User: The target is the bacterial serine/threonine phosphatase PrpC.

Target sequence: MRIEAAGSTHVGMKRSRNEDSFLVFEEERLFVVADGMGGHVSGEIASSLAVAEMEAFFRLSGRDRELTWPFKMEPDRNYEENRLATAIKQANARIVSQSRTDPRCKGMGTTVAALHLADGAAYIAWAGDSRVYRLRDGELLQLSEDHSLLNDLIKANKLSPEEVEHFPHKNVIVRALGIQDALPVDVIRDAPRPDDLYLLCSDGLSGLVSDGEIAAILGQVGDDRTAVDALIESANAAGGNDNITVVLVRCRAA

Starting minibinder: QKSIFEYISREELKEMFFELREENPELSDKELQLLFIKKVIEKYASDENDKSFNLTLAIYAMNAVRDYVDLTEEELADVLLEIYKIIQNYEDF

The two are predicted to dock like this:
């Protein structure tokens, strides 16, 4: 399966700083979006540390599959699932360490949404509310599930349908890198097909542009690099309230 | 734009948590977590802040000490629900 990728980021229309980071690591087929948070420049530091640590771990582990990892492998996950989860856990450890030793980084954190393609499978891992979608046959499906207060209360059956419909705090997250020492990381597997398109994004896109509108833009624009720009322009036209980051990964028949 | 992370350090929250644990050795992990969250809300939350800010504050505090308690998924959801209920009814603080 041949892979084509494009990514871009924009500060938005309301923010003075871009605290998002992204990674397009074609050699290892690793793609990441990170949405940083914190005062001063620390959100920018957190998100950039996340992508840098994940890149470094994938580069090292790609050279040596026998490498001993600093985190316990989960027995219900295969090698690539554990590899991706470990990359995120290493990023978390680095951000926690930096926040302890640098006063400017006090309380910093970041979300992560990641895609790794290996051996005919797609591995998706995340912490927070940055998202991974798949577009297939005109249908956009969110593969990740937001780590939000709303979703956790829904999953635990703590809200009535009325309370879900009118929930006022949809943007409150319950998980991010940089806070807990032992970060839980969700990992799933997908089976890519030729012409599948994966979208990784920060909530600057998904919070302003509906899934239906995202699907429409991706379906109308035939060139993926132009589609990245169109998605960012759509978010900015809808208000540009937050930093906007988009990575598109296209699968093609070899 | 400032975030909650500028006001409270992870280390300050850990110190507060360990003091409460030492003072309350009889509490279960869930009871201790709930007591801690109530103390954080009392100390740092404000009715001048919007409710999303106060929720983020409480959840950040919960996560900052999460490694020092052993909660089931159901117990964690109960803590999150209590945070939500306290903040939704935050007229009495």
């Amino acid at each position: 399966m041949r892979i084509e990728a494009a990514g871009s980021t924009h500060v938005g229309m309301k923010r003075s700083r871009n605290e998002d980071s992204f990674l397009v690591f074609e050699e290892e087929r690793l793609f990441v979006v990170a949405d940083g948070m914190g005062g001063h420049v620390s959100g920018e530091i957190a998100s950039s540390l996340a992508v840098a640590e994940m890149e470094a771990f994938f580069r090292l582990s790609g050279r040596d599959r026998e490498l001993t990892w600093p985190f316990k492998m989960e027995p219900d996950r295969n090698y690539e699932e554990n590899r991706l989860a470990t990359a995120i856990k290493q990023a978390n450890a680095r951000i926690v360490s930096q926040s302890r030793t640098d006063p400017r980084c006090k309380g910093m954190g970041t979300t992560v949404a990641a895609l790794h393609l290996a051996d005919g499978a797609a591995y998706i891992a995340w912490a927070g509310d940055s998202r991974v979608y798949r577009l297939r046959d005109g249908e956009l499906l969110q593969l990740s599930e937001d780590h939000s207060l709303l979703n956790d209360l829904i999953k635990a059956n703590k809200l009535s349908p009325e309370e879900v419909e009118h929930f006022p705090h949809k943007n409150v997250i319950v998980r991010a890198l940089g806070i807990q020492d032992a970060l839980p990381v969700d990992v799933i597997r997908d089976a890519p097909r030729p012409d599948d398109l994966y979208l990784l994004c920060s909530d600057g896109l998904s919070g302003l542009v509906s899934d239906g509108e995202i699907a429409a833009i991706l379906g109308q624009v035939g060139d993926d690099r132009t589609a990245v720009d169109a998605l960012i322009e759509s978010a900015n036209a809808a208000g540009g309230n937050d930093n906007i980051t988009v990575v598109l990964v296209r699968c093609r028949a070899a | 734009q400032k975030s909650i992370f500028e006001y409270i350090s992870r280390e300050e929250l850990k110190e507060m948590f360990f003091e409460l644990r030492e003072e309350n050795p009889e509490l279960s992990d869930k009871e201790l977590q709930l007591l801690f969250i109530k103390k954080v809300i009392e100390k740092y939350a404000s009715d001048e802040n919007d409710k999303s800010f106060n929720l983020t504050l409480a959840i950040y505090a919960m996560n900052a000490v999460r490694d020092y308690v052993d909660l089931t998924e159901e117990e964690l959801a109960d803590v999150l629900l209590e945070i939500y209920k306290i903040i939704q009814n935050y007229e009495d603080f």

Expert: All structures and binding outcomes discussed here are computed predictions, not experimental measurements.

User: How would you characterise the impact of F5L with A77I on the bound state?

Expert: It is predicted to be destabilised. Binder residue 5 rests against target Gly107 as either Phe or Leu. In binder helix 4, Ala77 only grazes the target, whereas Ile77 presses against its Asp152, Ala156 and Lys158. However, the salt bridge from binder Asp78 to Lys158 disappears, as does binder Arg66's contact with target Gln180. These losses may outweigh the added packing. The starting design remains the incumbent.

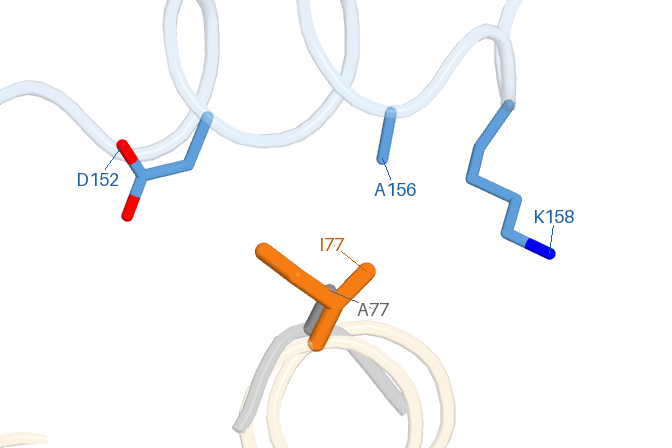
A77I beside target Asp152, Ala156 and Lys158, with the old side chain gray, the new one orange and target residues blue. In every panel, a dashed line is a polar contact in that particular model; the text goes by what most predictions agree on, which may be fewer bonds.

User: Does N63T with R66Y reduce the binder's affinity?

Expert: Yes, predicted affinity falls sharply. In the incumbent's helix 3, Asn63 hydrogen-bonds to the backbone of target Val174 and touches Ile179, while Arg66 lies against target Gln180. The mutant cannot be placed reliably, so its contacts are unknown. A shorter threonine might miss that backbone bond, but either substitution could be responsible.

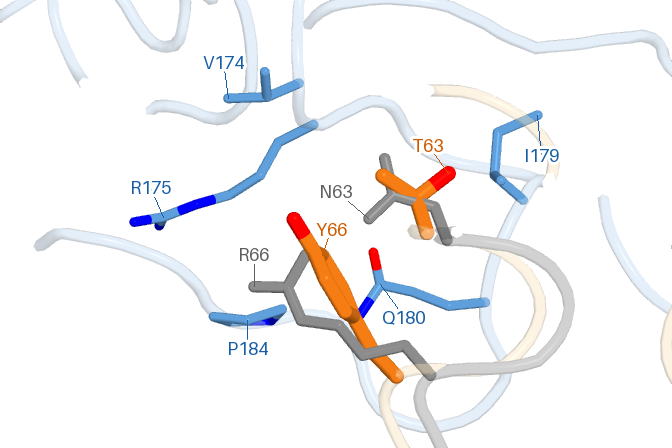
N63T and R66Y near target Val174, Ile179 and Gln180.

User: Is the A77V, D78R mutant predicted to bind more strongly?

Expert: No, it appears to bind far more weakly. Binder Val77 merely brushes target Asp152 and Ala156, while Arg78 gives up the salt bridge to target Lys158 and finds no lasting partner. Binder Arg66 and Leu80 also lose target Gln180 and Val174, respectively. Putting a positive charge where an acid paired with lysine is a plausible cause, though it is not tested alone.

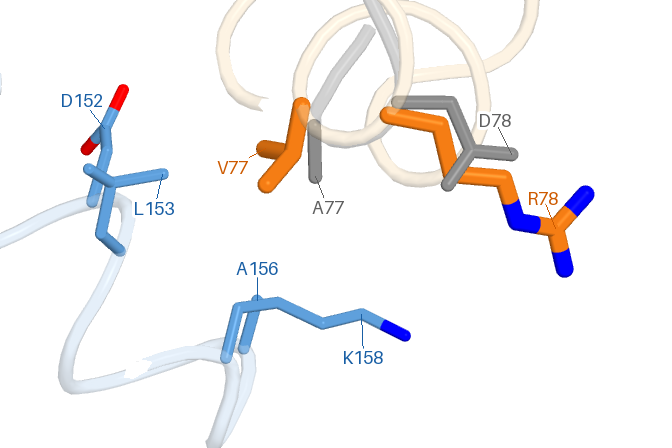
A77V and D78R near target Asp152, Ala156 and Lys158.

User: Does F5L with I59M bring stronger binding than the incumbent's?

Expert: No, predicted binding weakens. Binder Leu5 only skims target Lys106 and Gly107. In helix 3, Ile59 bridges target Leu149 and Val174, but Met59 keeps just Val174. Binder Tyr84 picks up Leu149, yet it and Ser52 lose target His169, and binder Leu80 loses Val174. Flexible methionine may fill this hydrophobic patch less well, although F5L could share the blame.

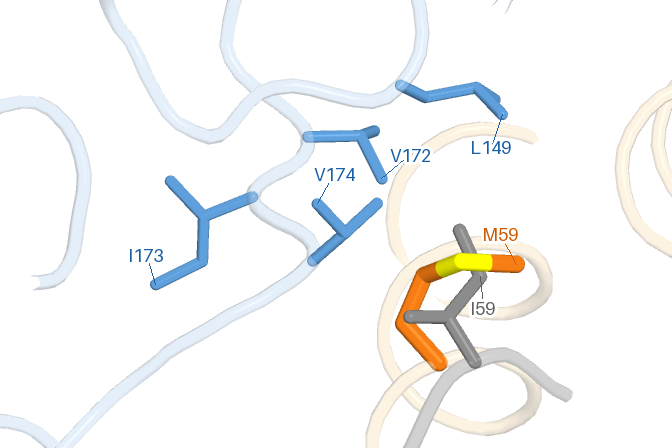
I59M with target Leu149, Val172, Ile173 and Val174.

User: What do S52D and L81Y together do to the bound state?

Expert: They are predicted to stabilise it, and this mutant becomes the incumbent. In binder helix 3, Asp52 keeps serine's hydrogen bond to target His169 and adds close contact with His169 and Val172. Binder Lys51 now meets His169 too. In helix 4, Tyr81 covers target Leu153 and Lys158, as leucine did. A carboxylate is a good partner for histidine, and a ring offers a broad packing surface, so either could help.

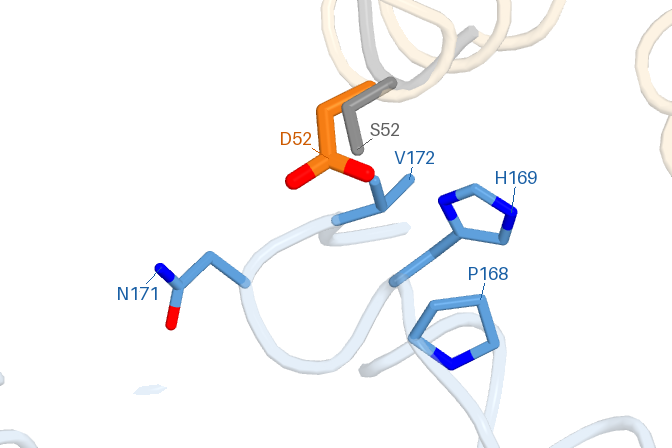
S52D beside target His169 and Val172.

User: Does Y60T reduce affinity?

Expert: No, it raises predicted affinity, and Thr60 joins Asp52 and Tyr81 in the incumbent. Tyr60, in binder helix 3, touches target Gly107 and Ile179, while threonine retains only Ile179. Binder Arg10 trades its salt bridge with target Asp181 for hydrogen bonds to target Ser99 and the Gly178 backbone. Binder Phe5 and Ser9 lose target Gly38 and Lys106, respectively. Removing the bulky ring may let Arg10 settle more favorably.

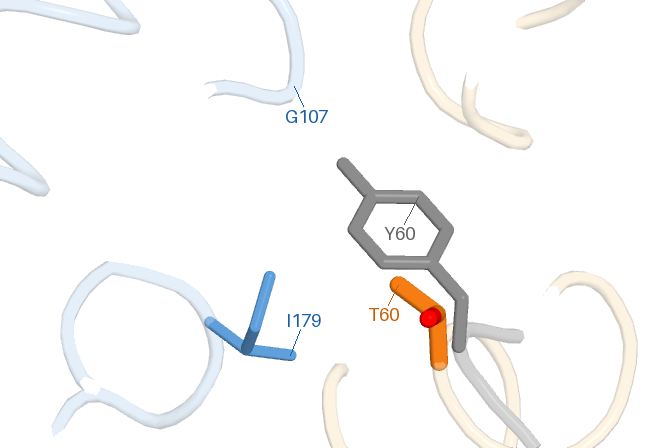
Y60T with target Gly107 and Ile179.

User: Is the D67N mutant predicted to bind more strongly?

Expert: No, it appears comparable, so Asp67 stays. This helix 3 residue of the binder touches target Ala182 and hydrogen-bonds to its backbone, and asparagine does the same. The substitution removes a negative charge near target Asp181, but that repulsion apparently costs little.

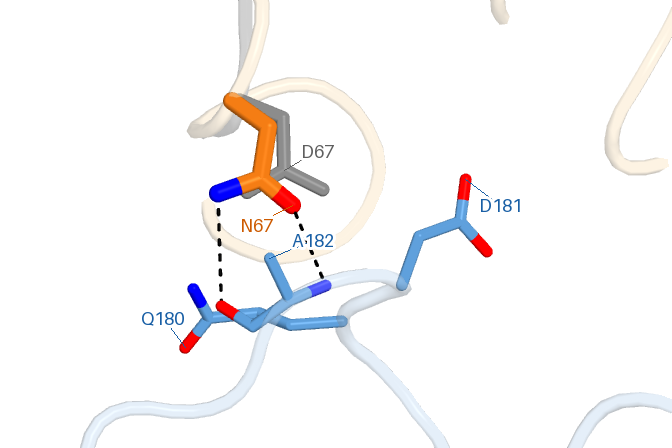
D67N beside target Gln180, Asp181 and Ala182.

User: Does K2R improve on the incumbent's binding?

Expert: No, predicted binding is about the same, and Lys2 stays. Neither lysine nor arginine in the binder's N-terminal loop holds a persistent contact with the target, and the charge is unchanged.

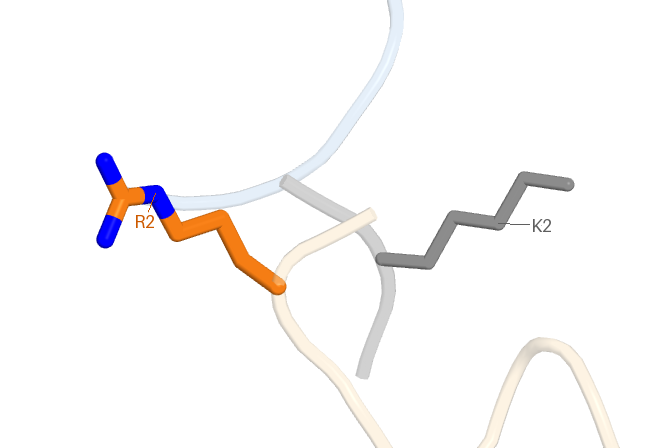
K2R, with no target residue near enough to be drawn.

User: How do E11K and L55F affect the bound state?

Expert: The prediction is that they destabilise it. Binder residue 11, in helix 1, has no lasting target partner as Glu or Lys. In helix 3, Phe55 meets the same target residues as Leu55, namely Leu149, His169 and Val172, but binder Tyr84 loses His169. The larger ring may crowd this site, though the charge reversal could also matter.

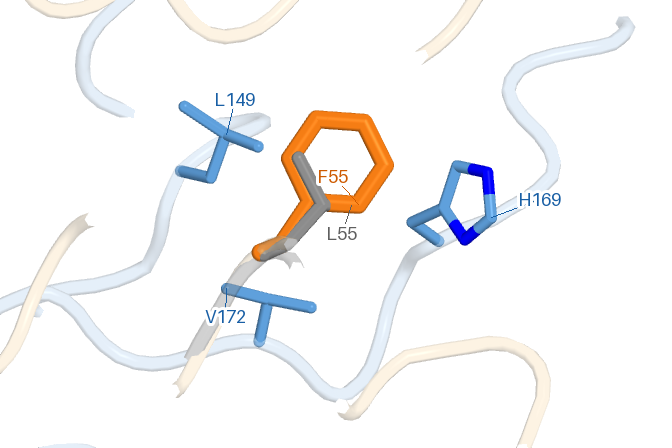
L55F with target Leu149, His169 and Val172.

User: Does A64V reduce affinity?

Expert: No, predicted affinity is essentially unchanged, and Ala64 is retained. Both side chains, in binder helix 3, only graze target Ile179, so the extra hydrophobic bulk seems to find little to grip.

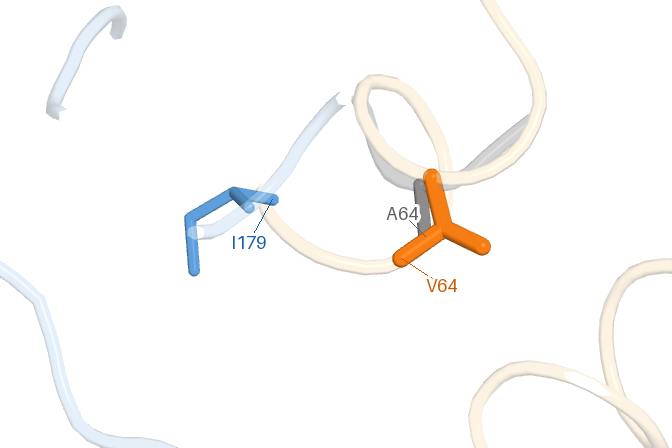
A64V near target Ile179.

User: Is the mutant combining K2R and D67N predicted to bind more strongly?

Expert: No, it looks comparable, as with each substitution alone. Binder Arg2 still has no settled partner. Binder Asn67 keeps its hold on target Ala182 and now also hydrogen-bonds to the Asp181 backbone, without evident benefit. The incumbent stands.

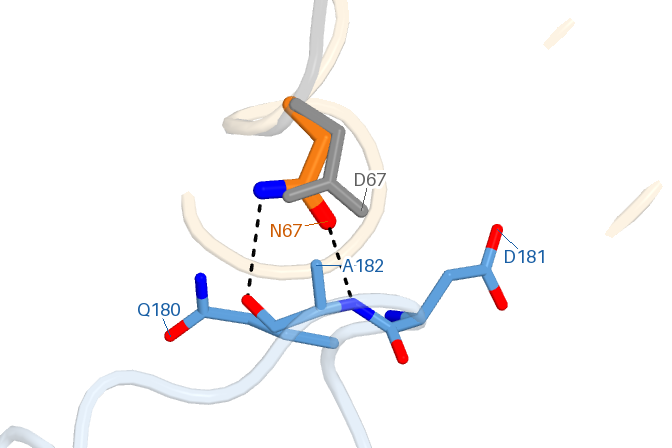
D67N with target Gln180, Asp181 and Ala182.

User: Does K2R with K51S give stronger binding?

Expert: No, predicted binding roughly matches the incumbent's, and neither is adopted. Binder Arg2 again stays unengaged. In helix 3, Lys51 lies against target His169, which the shorter Ser51 scarcely reaches, while binder Arg10 gains contact with target Ile179. The lysine's contact therefore seems dispensable.

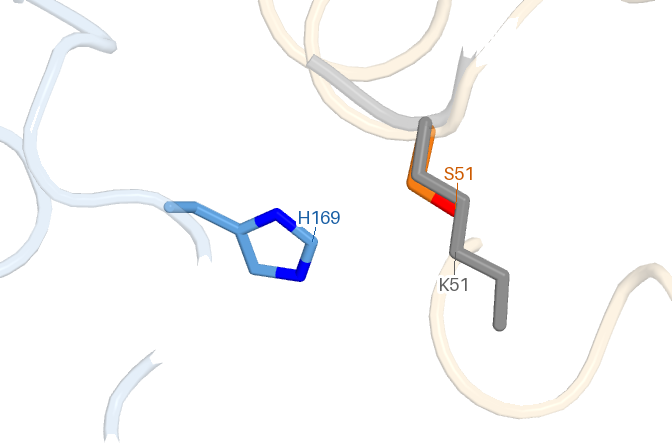
K51S beside target His169.

User: What is the impact of S3A with K51Y on the bound state?

Expert: It is predicted to be greatly destabilised. In the binder's N-terminal loop, Ser3 brushes target Gly107, whereas Ala3 sits against target Gly38. Binder Tyr51 contacts target His169, as lysine does. These contacts do not explain so large a drop, and neither substitution is tested alone.

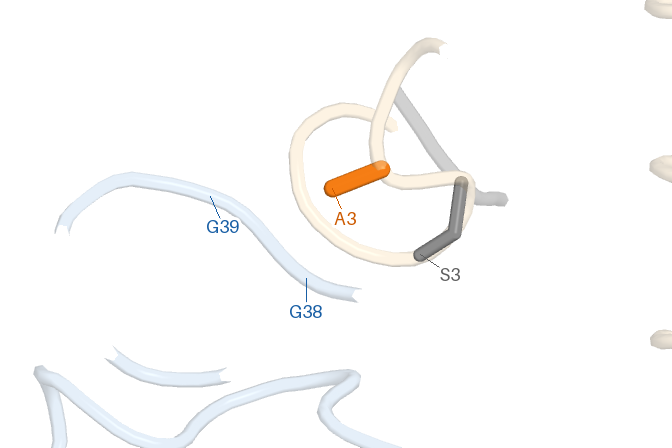
S3A near target Gly38 and Gly39, with the old binder laid onto the new pose.

User: Does I59L with Y68F reduce affinity?

Expert: Yes, predicted affinity drops. Binder residue 68, in helix 3, has no consistent target contact either way. Binder Leu59 only skims target Val172, Ile173 and Val174, giving up isoleucine's firm contact with Leu149 and Val174. Binder Leu80 loses both of those as well. Together with the Met59 mutant, this suggests that isoleucine's shape matters, though both mutants carry a second substitution.

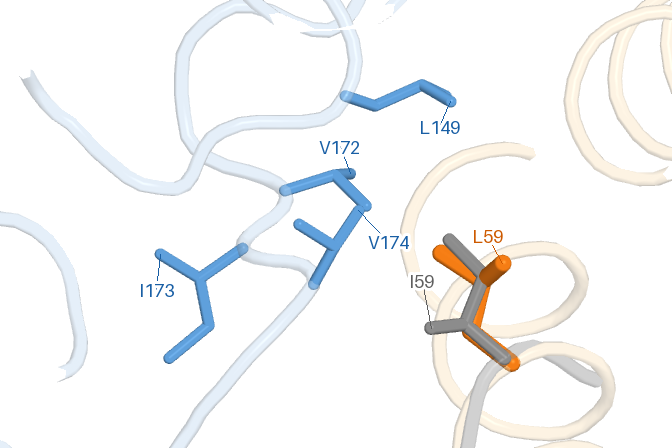
I59L with target Leu149, Val172, Ile173 and Val174.

User: Which design is best overall?

Expert: The incumbent carrying S52D, Y60T and L81Y. It is predicted to bind far better than the starting design, and its interface is modelled with confidence.

Final sequence: QKSIFEYISREELKEMFFELREENPELSDKELQLLFIKKVIEKYASDENDKDFNLTLAITAMNAVRDYVDLTEEELADVLYEIYKIIQNYEDF

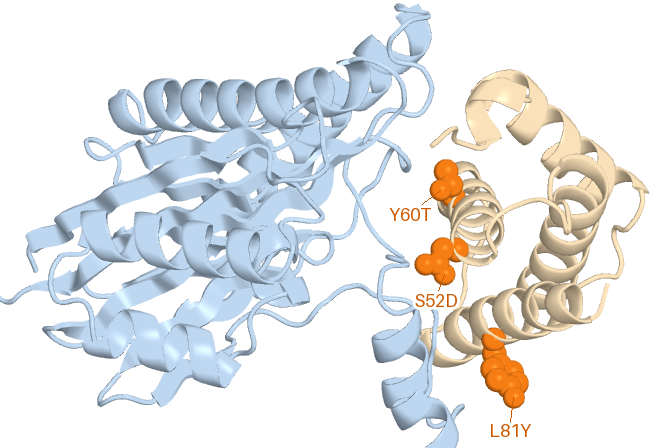
The final complex, with the target pale blue, the binder pale orange and side chains that differ from the start as orange spheres.

User: What does this target want from a binder?

Expert: The predictions favor aliphatic side chains on the target's hydrophobic patch of Leu149, Val172 and Val174, supplied by binder Leu55, Ile59 and Leu80. Beside it, binder Asp52 hydrogen-bonds to target His169, while aromatic Tyr81 and Tyr84 together cover target Leu153, Lys158, Phe167 and His169.

Polar contacts complete the site. Binder Asp78 supplies an acid for target Lys158, Asn63 an amide for the Val174 backbone, and Arg10 hydrogen bonds to target Ser99 and the Gly178 and Ile179 backbone. At binder position 60, small threonine is preferred to tyrosine, the only gain traceable to a single substitution. Binder positions 2, 64 and 67 tolerate the conservative changes tried.

The predictions argue against Phe55, Met or Leu at 59, Leu5, larger residues at 77, a positive charge at 78, Thr63 with Tyr66, and Ala3 with Tyr51. All come from paired substitutions, so they are cautions about combinations and do not convict any single residue.